# Tuning a minibinder against a phage antirepressor KilAC domain

Our target is a phage antirepressor KilAC domain-containing protein from Pseudomonadota.

Target sequence: FVDRYCTASGSMSFRQVAKLLKAKEPDLRLFLLENDIMYRLGGTMTPRHQHIDAGRFEVKTGTSVTSNHAFSQARFTAKGVRWIGGLWAEHISRGQVA

Starting binder: MSDEERRRRIRRKVWREILPRLSEWEKKFINNGGNDEKEIKFFQELLDLFRKILEEEEEEEKKEKKKKNQ

Structure prediction before any mutation:
Amino acid sequence: FVDRYCTASGSMSFRQVAKLLKAKEPDLRLFLLENDIMYRLGGTMTPRHQHIDAGRFEVKTGTSVTSNHAFSQARFTAKGVRWIGGLWAEHISRGQVA
Amino acid sequence: MSDEERRRRIRRKVWREILPRLSEWEKKFINNGGNDEKEIKFFQELLDLFRKILEEEEEEEKKEKKKKNQ
Repeated sequence: FVDRYCTASGSMSFRQVAKLLKAKEPDLRLFLLENDIMYRLGGTMTPRHQHIDAGRFEVKTGTSVTSNHAFSQARFTAKGVRWIGGLWAEHISRGQVA
Repeated sequence: MSDEERRRRIRRKVWREILPRLSEWEKKFINNGGNDEKEIKFFQELLDLFRKILEEEEEEEKKEKKKKNQ
């Protein structure tokens, strides 16, 4: 499926976004799941389609040269990073009691 | 200070910390010989987006202080 090829260039991985926000990876992962931004499909974190259509995520696919295994990994576009940053900032602001 | 005002201050702090991190990452990318056009455009786009957000947040903060002082 040629139209499903997504070359992840000019995007951030989940780990990079977590570093940018100074978020612990488990906390950010839970946040993405709880807010229906991503879901688990066979154990793989997958962006909901509407967010891909909105240009917030790209899915990097390919075959590992060293292991010769196919892989699929969601990456955040610049638009996605900005959007997640805003949601995360709001999340942090609501998580502090005083 | 109200709870909503406290939340806005926390949000602004998060935004203010992001921009220098992005700038630092861009500098490190360039210093390591990075010249990929797509990566450079990504950094430029992202920095522009966050800079705009900070400008809007600072403008809103000024309006809030003006209303509060009246």

Every structure and outcome we discuss is a computed prediction, and none comes from an experiment.

## Step 1: Position 39

We begin in the binder's second helix, with tyrosine in place of Glu39, a residue that only grazes the target's Gly10. The mutant underperforms the starting design in silico, so the start remains our baseline.

The tyrosine does reach the target's Thr7. Perhaps that contact is too little return for giving up a charged side chain at the edge of the interface.

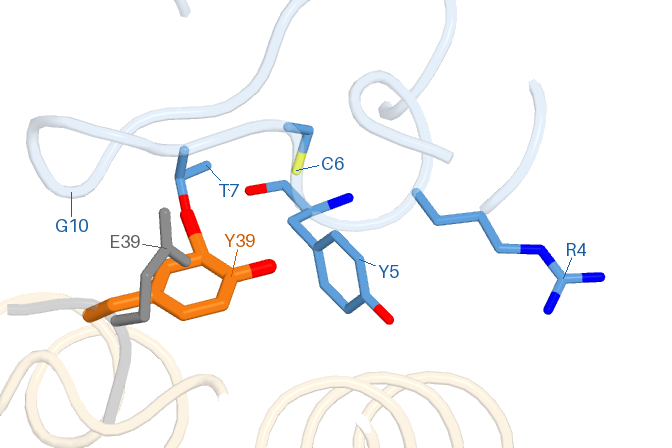
Tyrosine in place of Glu39 near the target's Thr7 and Gly10, with the old side chain gray, the new one orange and target residues blue. These views use one predicted model apiece and draw its polar contacts as dashes; the discussion ignores those that don't recur across predictions.

## Step 2: Position 22

Over in the first helix, we put aspartate in place of Leu22, which rests against the target's Leu20. In silico, this underperforms the baseline by a wide margin, and we keep the leucine.

The variant has no reliable predicted placement on the target. Leucine against leucine is a hydrophobic pairing, and a carboxylate there would probably lose water without gaining a partner.

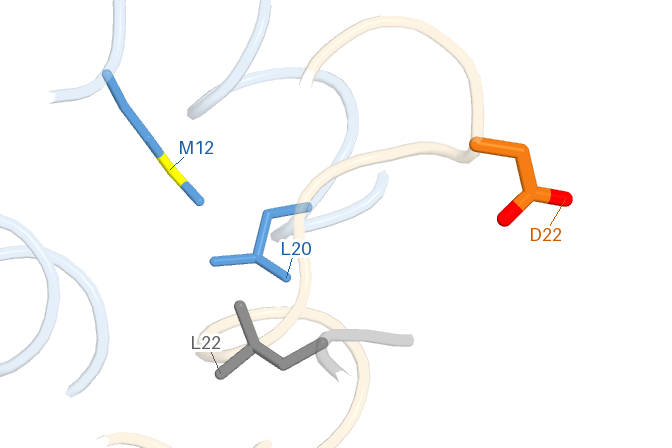
Aspartate in place of Leu22, overlaid on the earlier pose beside the target's Met12 and Leu20.

## Step 3: Positions 42 and 48

Now take two mutations in the second helix: leucine in place of Phe42 and lysine in place of Asp48. The phenylalanine lies against the target's Gly10, Ser11, Met12 and Ala78, while the aspartate has no consistent contact. The pair underperforms badly in silico, and both are dropped.

No trustworthy binding arrangement emerges. We might suspect the lost ring, since it sits at the interface, but this step cannot separate it from the charge reversal.

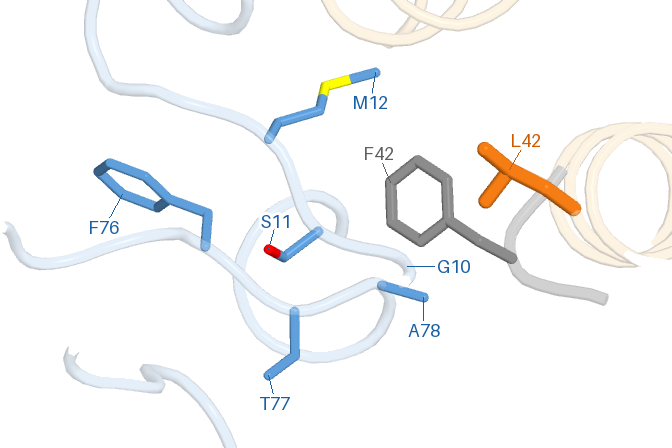
Leucine in place of Phe42, overlaid on the earlier pose near the target's Gly10, Ser11, Met12 and Ala78.

## Step 4: Position 15

What about phenylalanine in place of Trp15? This first-helix tryptophan covers Gly85, Gly86 and Ala89 on a target helix. The mutant outperforms the baseline in silico, and we carry it forward.

Phe15 gives up Gly85 but holds Gly86 and Ala89. Glycine and alanine leave a shallow, largely nonpolar surface, where a smaller ring may settle more easily.

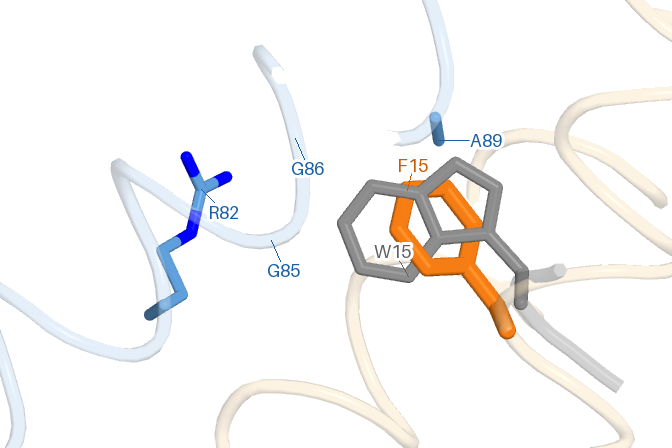
Phenylalanine in place of Trp15, facing the target's Gly85, Gly86 and Ala89.

## Step 5: Position 42

Here we try leucine in place of Phe42 alone, again removing the ring that meets the target's Gly10, Ser11, Met12 and Ala78. It heavily underperforms in silico, so Phe42 stays.

Leucine reaches the same residues, but the binder shifts. In the first helix, its Ile10 leaves the target's Ile92, and its Arg11 loses contact with the target's Glu90, salt bridge included. In this background, the smaller side chain seems to alter how the whole binder sits.

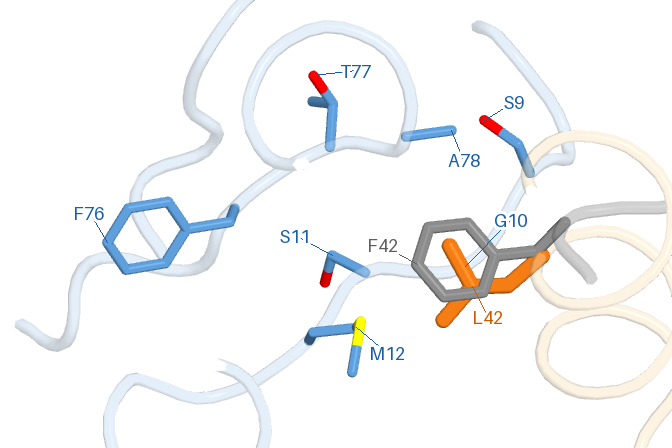
Leucine in place of Phe42, shown with the target's Gly10, Ser11, Met12 and Ala78.

## Step 6: Position 22

Next comes glutamate in place of Leu22, the first-helix neighbor of the target's Leu20. The result underperforms the baseline severely in silico and is set aside.

As with aspartate, the prediction cannot settle on a complex. Extra length makes no apparent difference, which suggests that an acid is a poor match for this nonpolar spot.

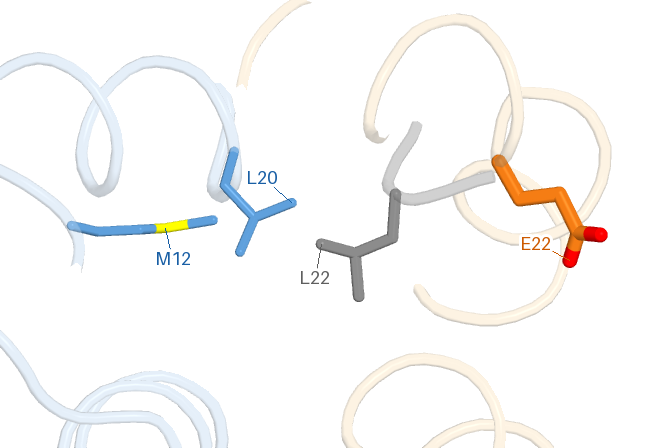
Glutamate in place of Leu22, superimposed on the earlier pose next to the target's Met12 and Leu20.

## Step 7: Positions 15, 25, 38 and 46

This step combines serine in place of Phe15, glutamate in place of Trp25, glutamine in place of Lys38 and tyrosine in place of Leu46. In the first helix, Phe15 touches the target's Gly86 and Ala89, and Trp25 spans its Met12, Gln16, Lys19 and Leu20. In the second, Lys38 brushes the target's Ser9 and Gly10, and Leu46 meets its Met12, Ala78 and Val81.

In silico the combination greatly underperforms, and we keep none of it. There is no dependable pose to inspect. Turning two aromatic residues polar plausibly strips away hydrophobic contact, though we cannot blame any single mutation.

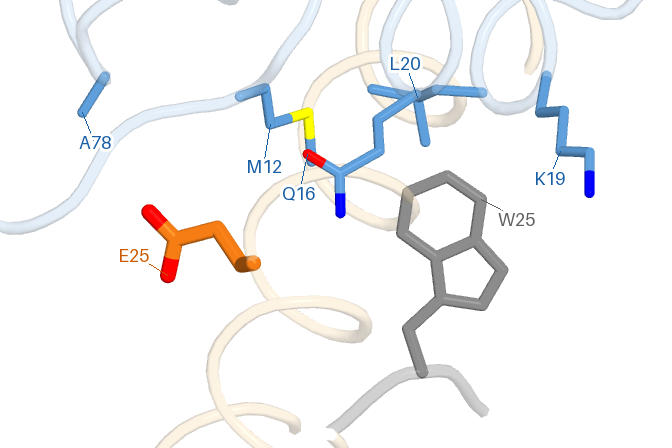
Glutamate in place of Trp25, laid over the earlier pose with the target's Met12, Gln16, Lys19 and Leu20.

## Step 8: Position 49

Consider alanine in place of Leu49, a second-helix residue lying against the target's Ala78 and Arg82. This mutant outperforms the baseline in silico and takes over that role.

Ala49 keeps only Arg82. Farther along the helix, the binder's Glu39 gains a hydrogen bond to the backbone of the target's Gly10. Trimming the side chain may let the helix seat itself better.

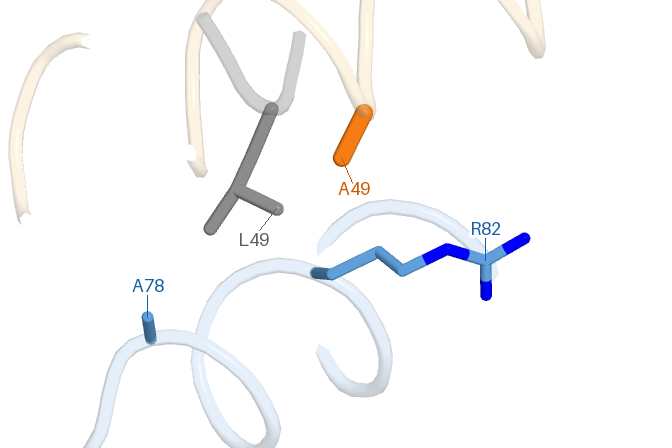
Alanine in place of Leu49, opposite the target's Ala78 and Arg82.

## Step 9: Position 50

One position along, we put tyrosine in place of Phe50, whose ring contacts the target's Val81, Arg82 and Gly85. We add just a hydroxyl, and the design underperforms in silico by a large margin. Phe50 is retained.

The binder adopts a different pose, with Tyr50 against the target's Gly86, Ala89 and Glu90 and hydrogen-bonded to that glutamate. The original site probably accommodates the hydroxyl poorly. Notice that a new hydrogen bond need not mean a better design.

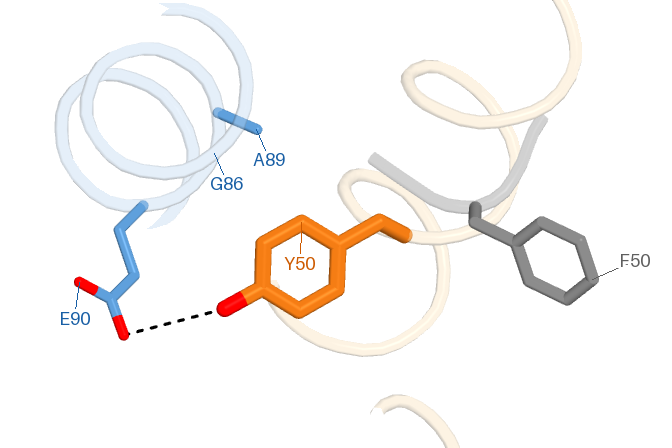
Tyrosine in place of Phe50 by the target's Gly86, Ala89 and Glu90, with the old binder overlaid on the new pose.

## Step 10: Positions 6 and 39

Now we pair lysine in place of Arg6 with aspartate in place of Glu39. The arginine, in the first helix, skims the target's Ser93, Gln96 and Val97, and the glutamate bonds to the backbone of its Gly10. Although both charges are preserved, the variant strongly underperforms in silico, leaving the baseline unchanged.

The pose changes, and neither new residue holds a lasting contact. Aspartate may be too short to make the backbone bond, but these mutations are not tested separately.

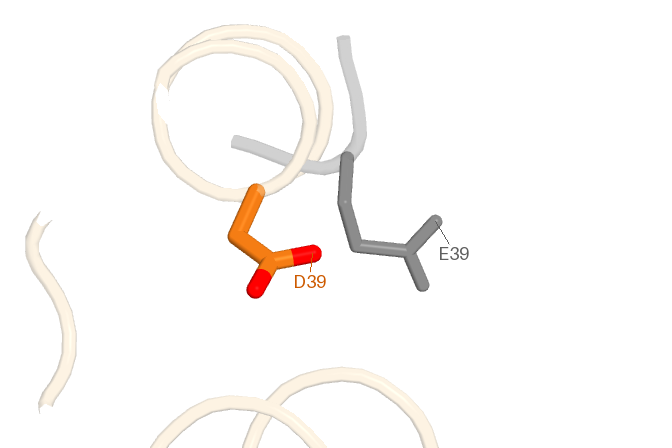
Aspartate in place of Glu39, with the old binder overlaid on the new pose and no target residue near enough to draw.

## Step 11: Position 42

With Ala49 now in the baseline, we return to leucine in place of Phe42, at the site formed by the target's Gly10, Ser11, Met12 and Ala78. Once more it underperforms sharply in silico and is discarded.

This time Leu42 makes no stable target contact. The binder shifts, and its Arg11 no longer lies against the target's Glu90. Here too, the ring appears to help hold the binder in position.

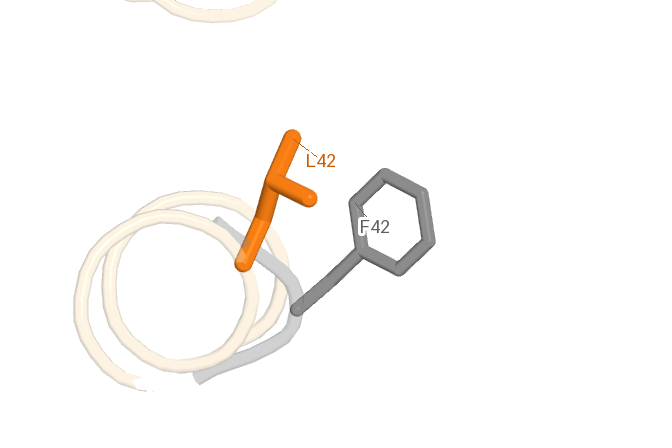
Leucine in place of Phe42, with the old binder laid over the new pose and no target residue within drawing range.

## Step 12: Position 46

A helical turn away, we try glutamine in place of Leu46, which touches the target's Ala78 and Val81. The computed outcome is that it far underperforms the baseline, so leucine stays.

No convincing docked arrangement is found. Alanine and valine side chains offer an amide no hydrogen bonds, so this patch likely needs a nonpolar partner.

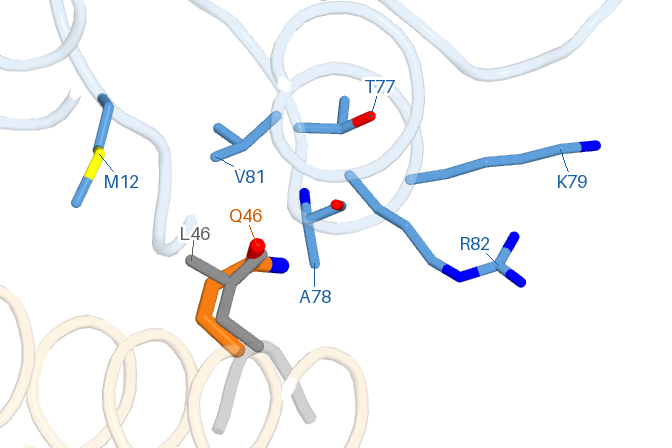
Glutamine in place of Leu46, shown with the target's Met12, Ala78 and Val81.

## Step 13: Positions 15, 17, 29 and 42

Here we have methionine in place of Phe15, arginine in place of Glu17, asparagine in place of Phe29 and glutamine in place of Phe42. In the first helix, Phe15 meets the target's Gly86 and Ala89, Glu17 has no regular partner, and Phe29 touches the target's Cys6. Phe42 occupies its site by the target's Gly10, Ser11, Met12 and Ala78.

Together these mutations underperform drastically in silico, and none is kept. The binder's placement becomes uncertain. Removing three rings may cost too much nonpolar surface, but their individual shares are unknown.

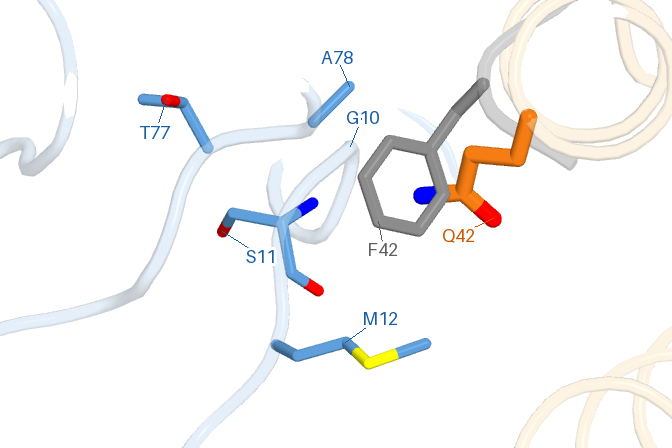
Glutamine in place of Phe42, overlaid on the earlier pose near the target's Gly10, Ser11, Met12 and Ala78.

## Step 14: Positions 42 and 53

We now combine leucine in place of Phe42 with methionine in place of Ile53, both in the second helix. Phe42 contacts the target's Gly10, Ser11, Met12 and Ala78, and Ile53 leans on its Arg82. The pair outperforms the baseline in silico, and both mutations go forward.

Leu42 keeps the ring's partners, while Met53 only lightly touches the target's Arg82 and Gly86. The binder's Leu46 gains the target's Met12, and its Trp25 loses the target's Gln16.

Compare step 11, where the same baseline receives Leu42 alone. Met53 makes the difference in that comparison, although its slight contacts do not explain how, and we never see it paired with Phe42.

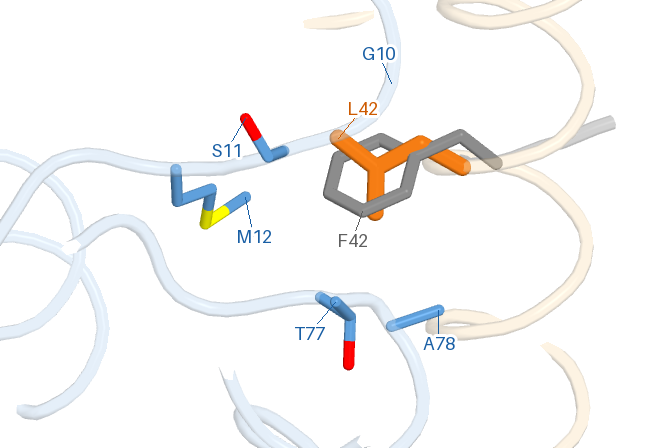
Leucine in place of Phe42, among the target's Gly10, Ser11, Met12 and Ala78.

## Step 15: Positions 3, 6, 14 and 19

In the first helix, we put lysine in place of Asp3, lysine in place of Arg6, threonine in place of Val14 and isoleucine in place of Leu19. Asp3 and Leu19 have no persistent contacts, Arg6 grazes the target's Ser93 and Gln96, and Val14 touches its Ala89. In silico, this set outperforms the baseline and replaces it.

Lys3 reaches the target's Val97 and Ala98, hydrogen-bonding to the Ala98 backbone. Lys6 also meets Val97, Thr14 adds the target's Ile92 to Ala89, and Ile19 stays out of contact. The binder's Ile10 and Ile18 pick up the target's Gln96 and Leu21, respectively. A longer grip on the end of the target may account for the gain, but the credit belongs to the group.

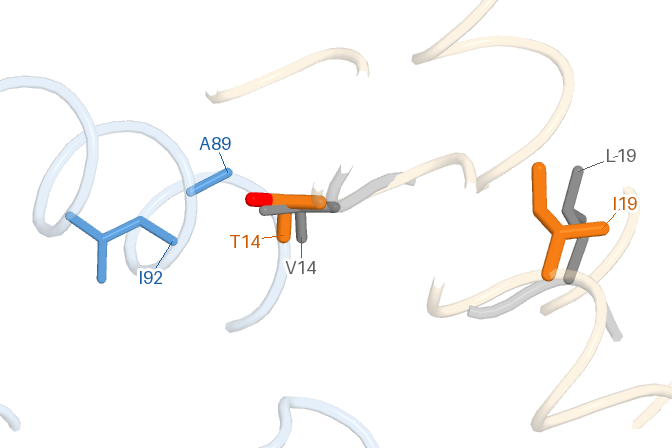
Threonine in place of Val14 and isoleucine in place of Leu19, with the target's Ala89 and Ile92.

## Step 16: Position 10

We turn to valine in place of Ile10, which sits in the first helix against the target's Ile92, Ser93 and Gln96. The mutant roughly ties the baseline in silico, and we stay with isoleucine.

Valine keeps the same partners, so the extra carbon of isoleucine seems to contribute little.

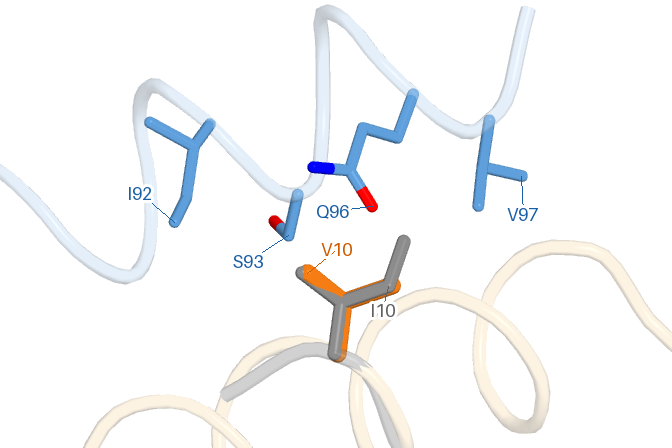
Valine in place of Ile10, next to the target's Ile92, Ser93 and Gln96.

## What this target wants from a binder

Our best design is the one from step 15. It far outperforms the start in silico, with a confidently predicted interface. It carries Lys3, Lys6, Thr14, Phe15, Ile19, Leu42, Ala49 and Met53.

Final binder: MSKEEKRRRIRRKTFREIIPRLSEWEKKFINNGGNDEKEIKLFQELLDAFRKMLEEEEEEEKKEKKKKNQ

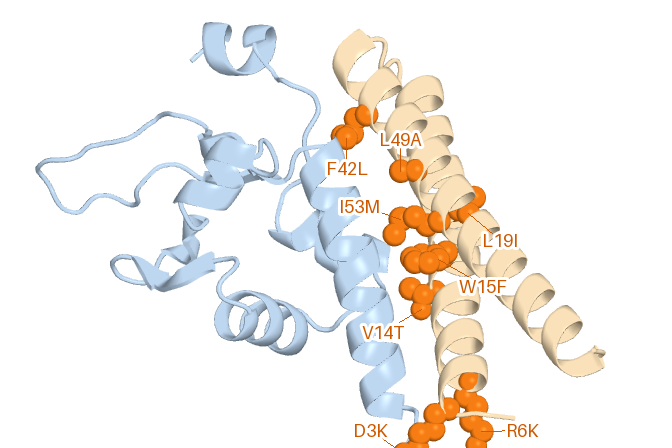
The final complex, with the target pale blue, the binder pale orange and side chains that differ from the start as orange spheres.

The predictions favor a largely nonpolar interface shared by two binder helices. On the first, they favor phenylalanine over tryptophan at 15, facing the target's Gly86 and Ala89, and leucine at 22 against its Leu20. Isoleucine and valine both suit position 10. The binder's Ile18 and Trp25 also contact the target's Leu20, though neither is tested alone.

On the second helix, the predictions favor Leu46 and Phe50 around the target's Val81, with a small alanine at 49. Position 42 needs a hydrophobic side chain by the target's Met12 and Ala78: phenylalanine, or leucine when Met53 accompanies it.

Polar contacts complete the modelled interface. The binder's Arg11 forms a salt bridge with the target's Glu90, and its Lys3 and Arg21 bond to the target backbone at Ala98 and Leu20.

The predictions disfavor acids at 22, glutamine at 46, tyrosine at 39 or 50, and leucine at 42 without Met53. Above all, they favor keeping polar groups off this target's nonpolar patches and judging each side chain in the context of the rest of the binder.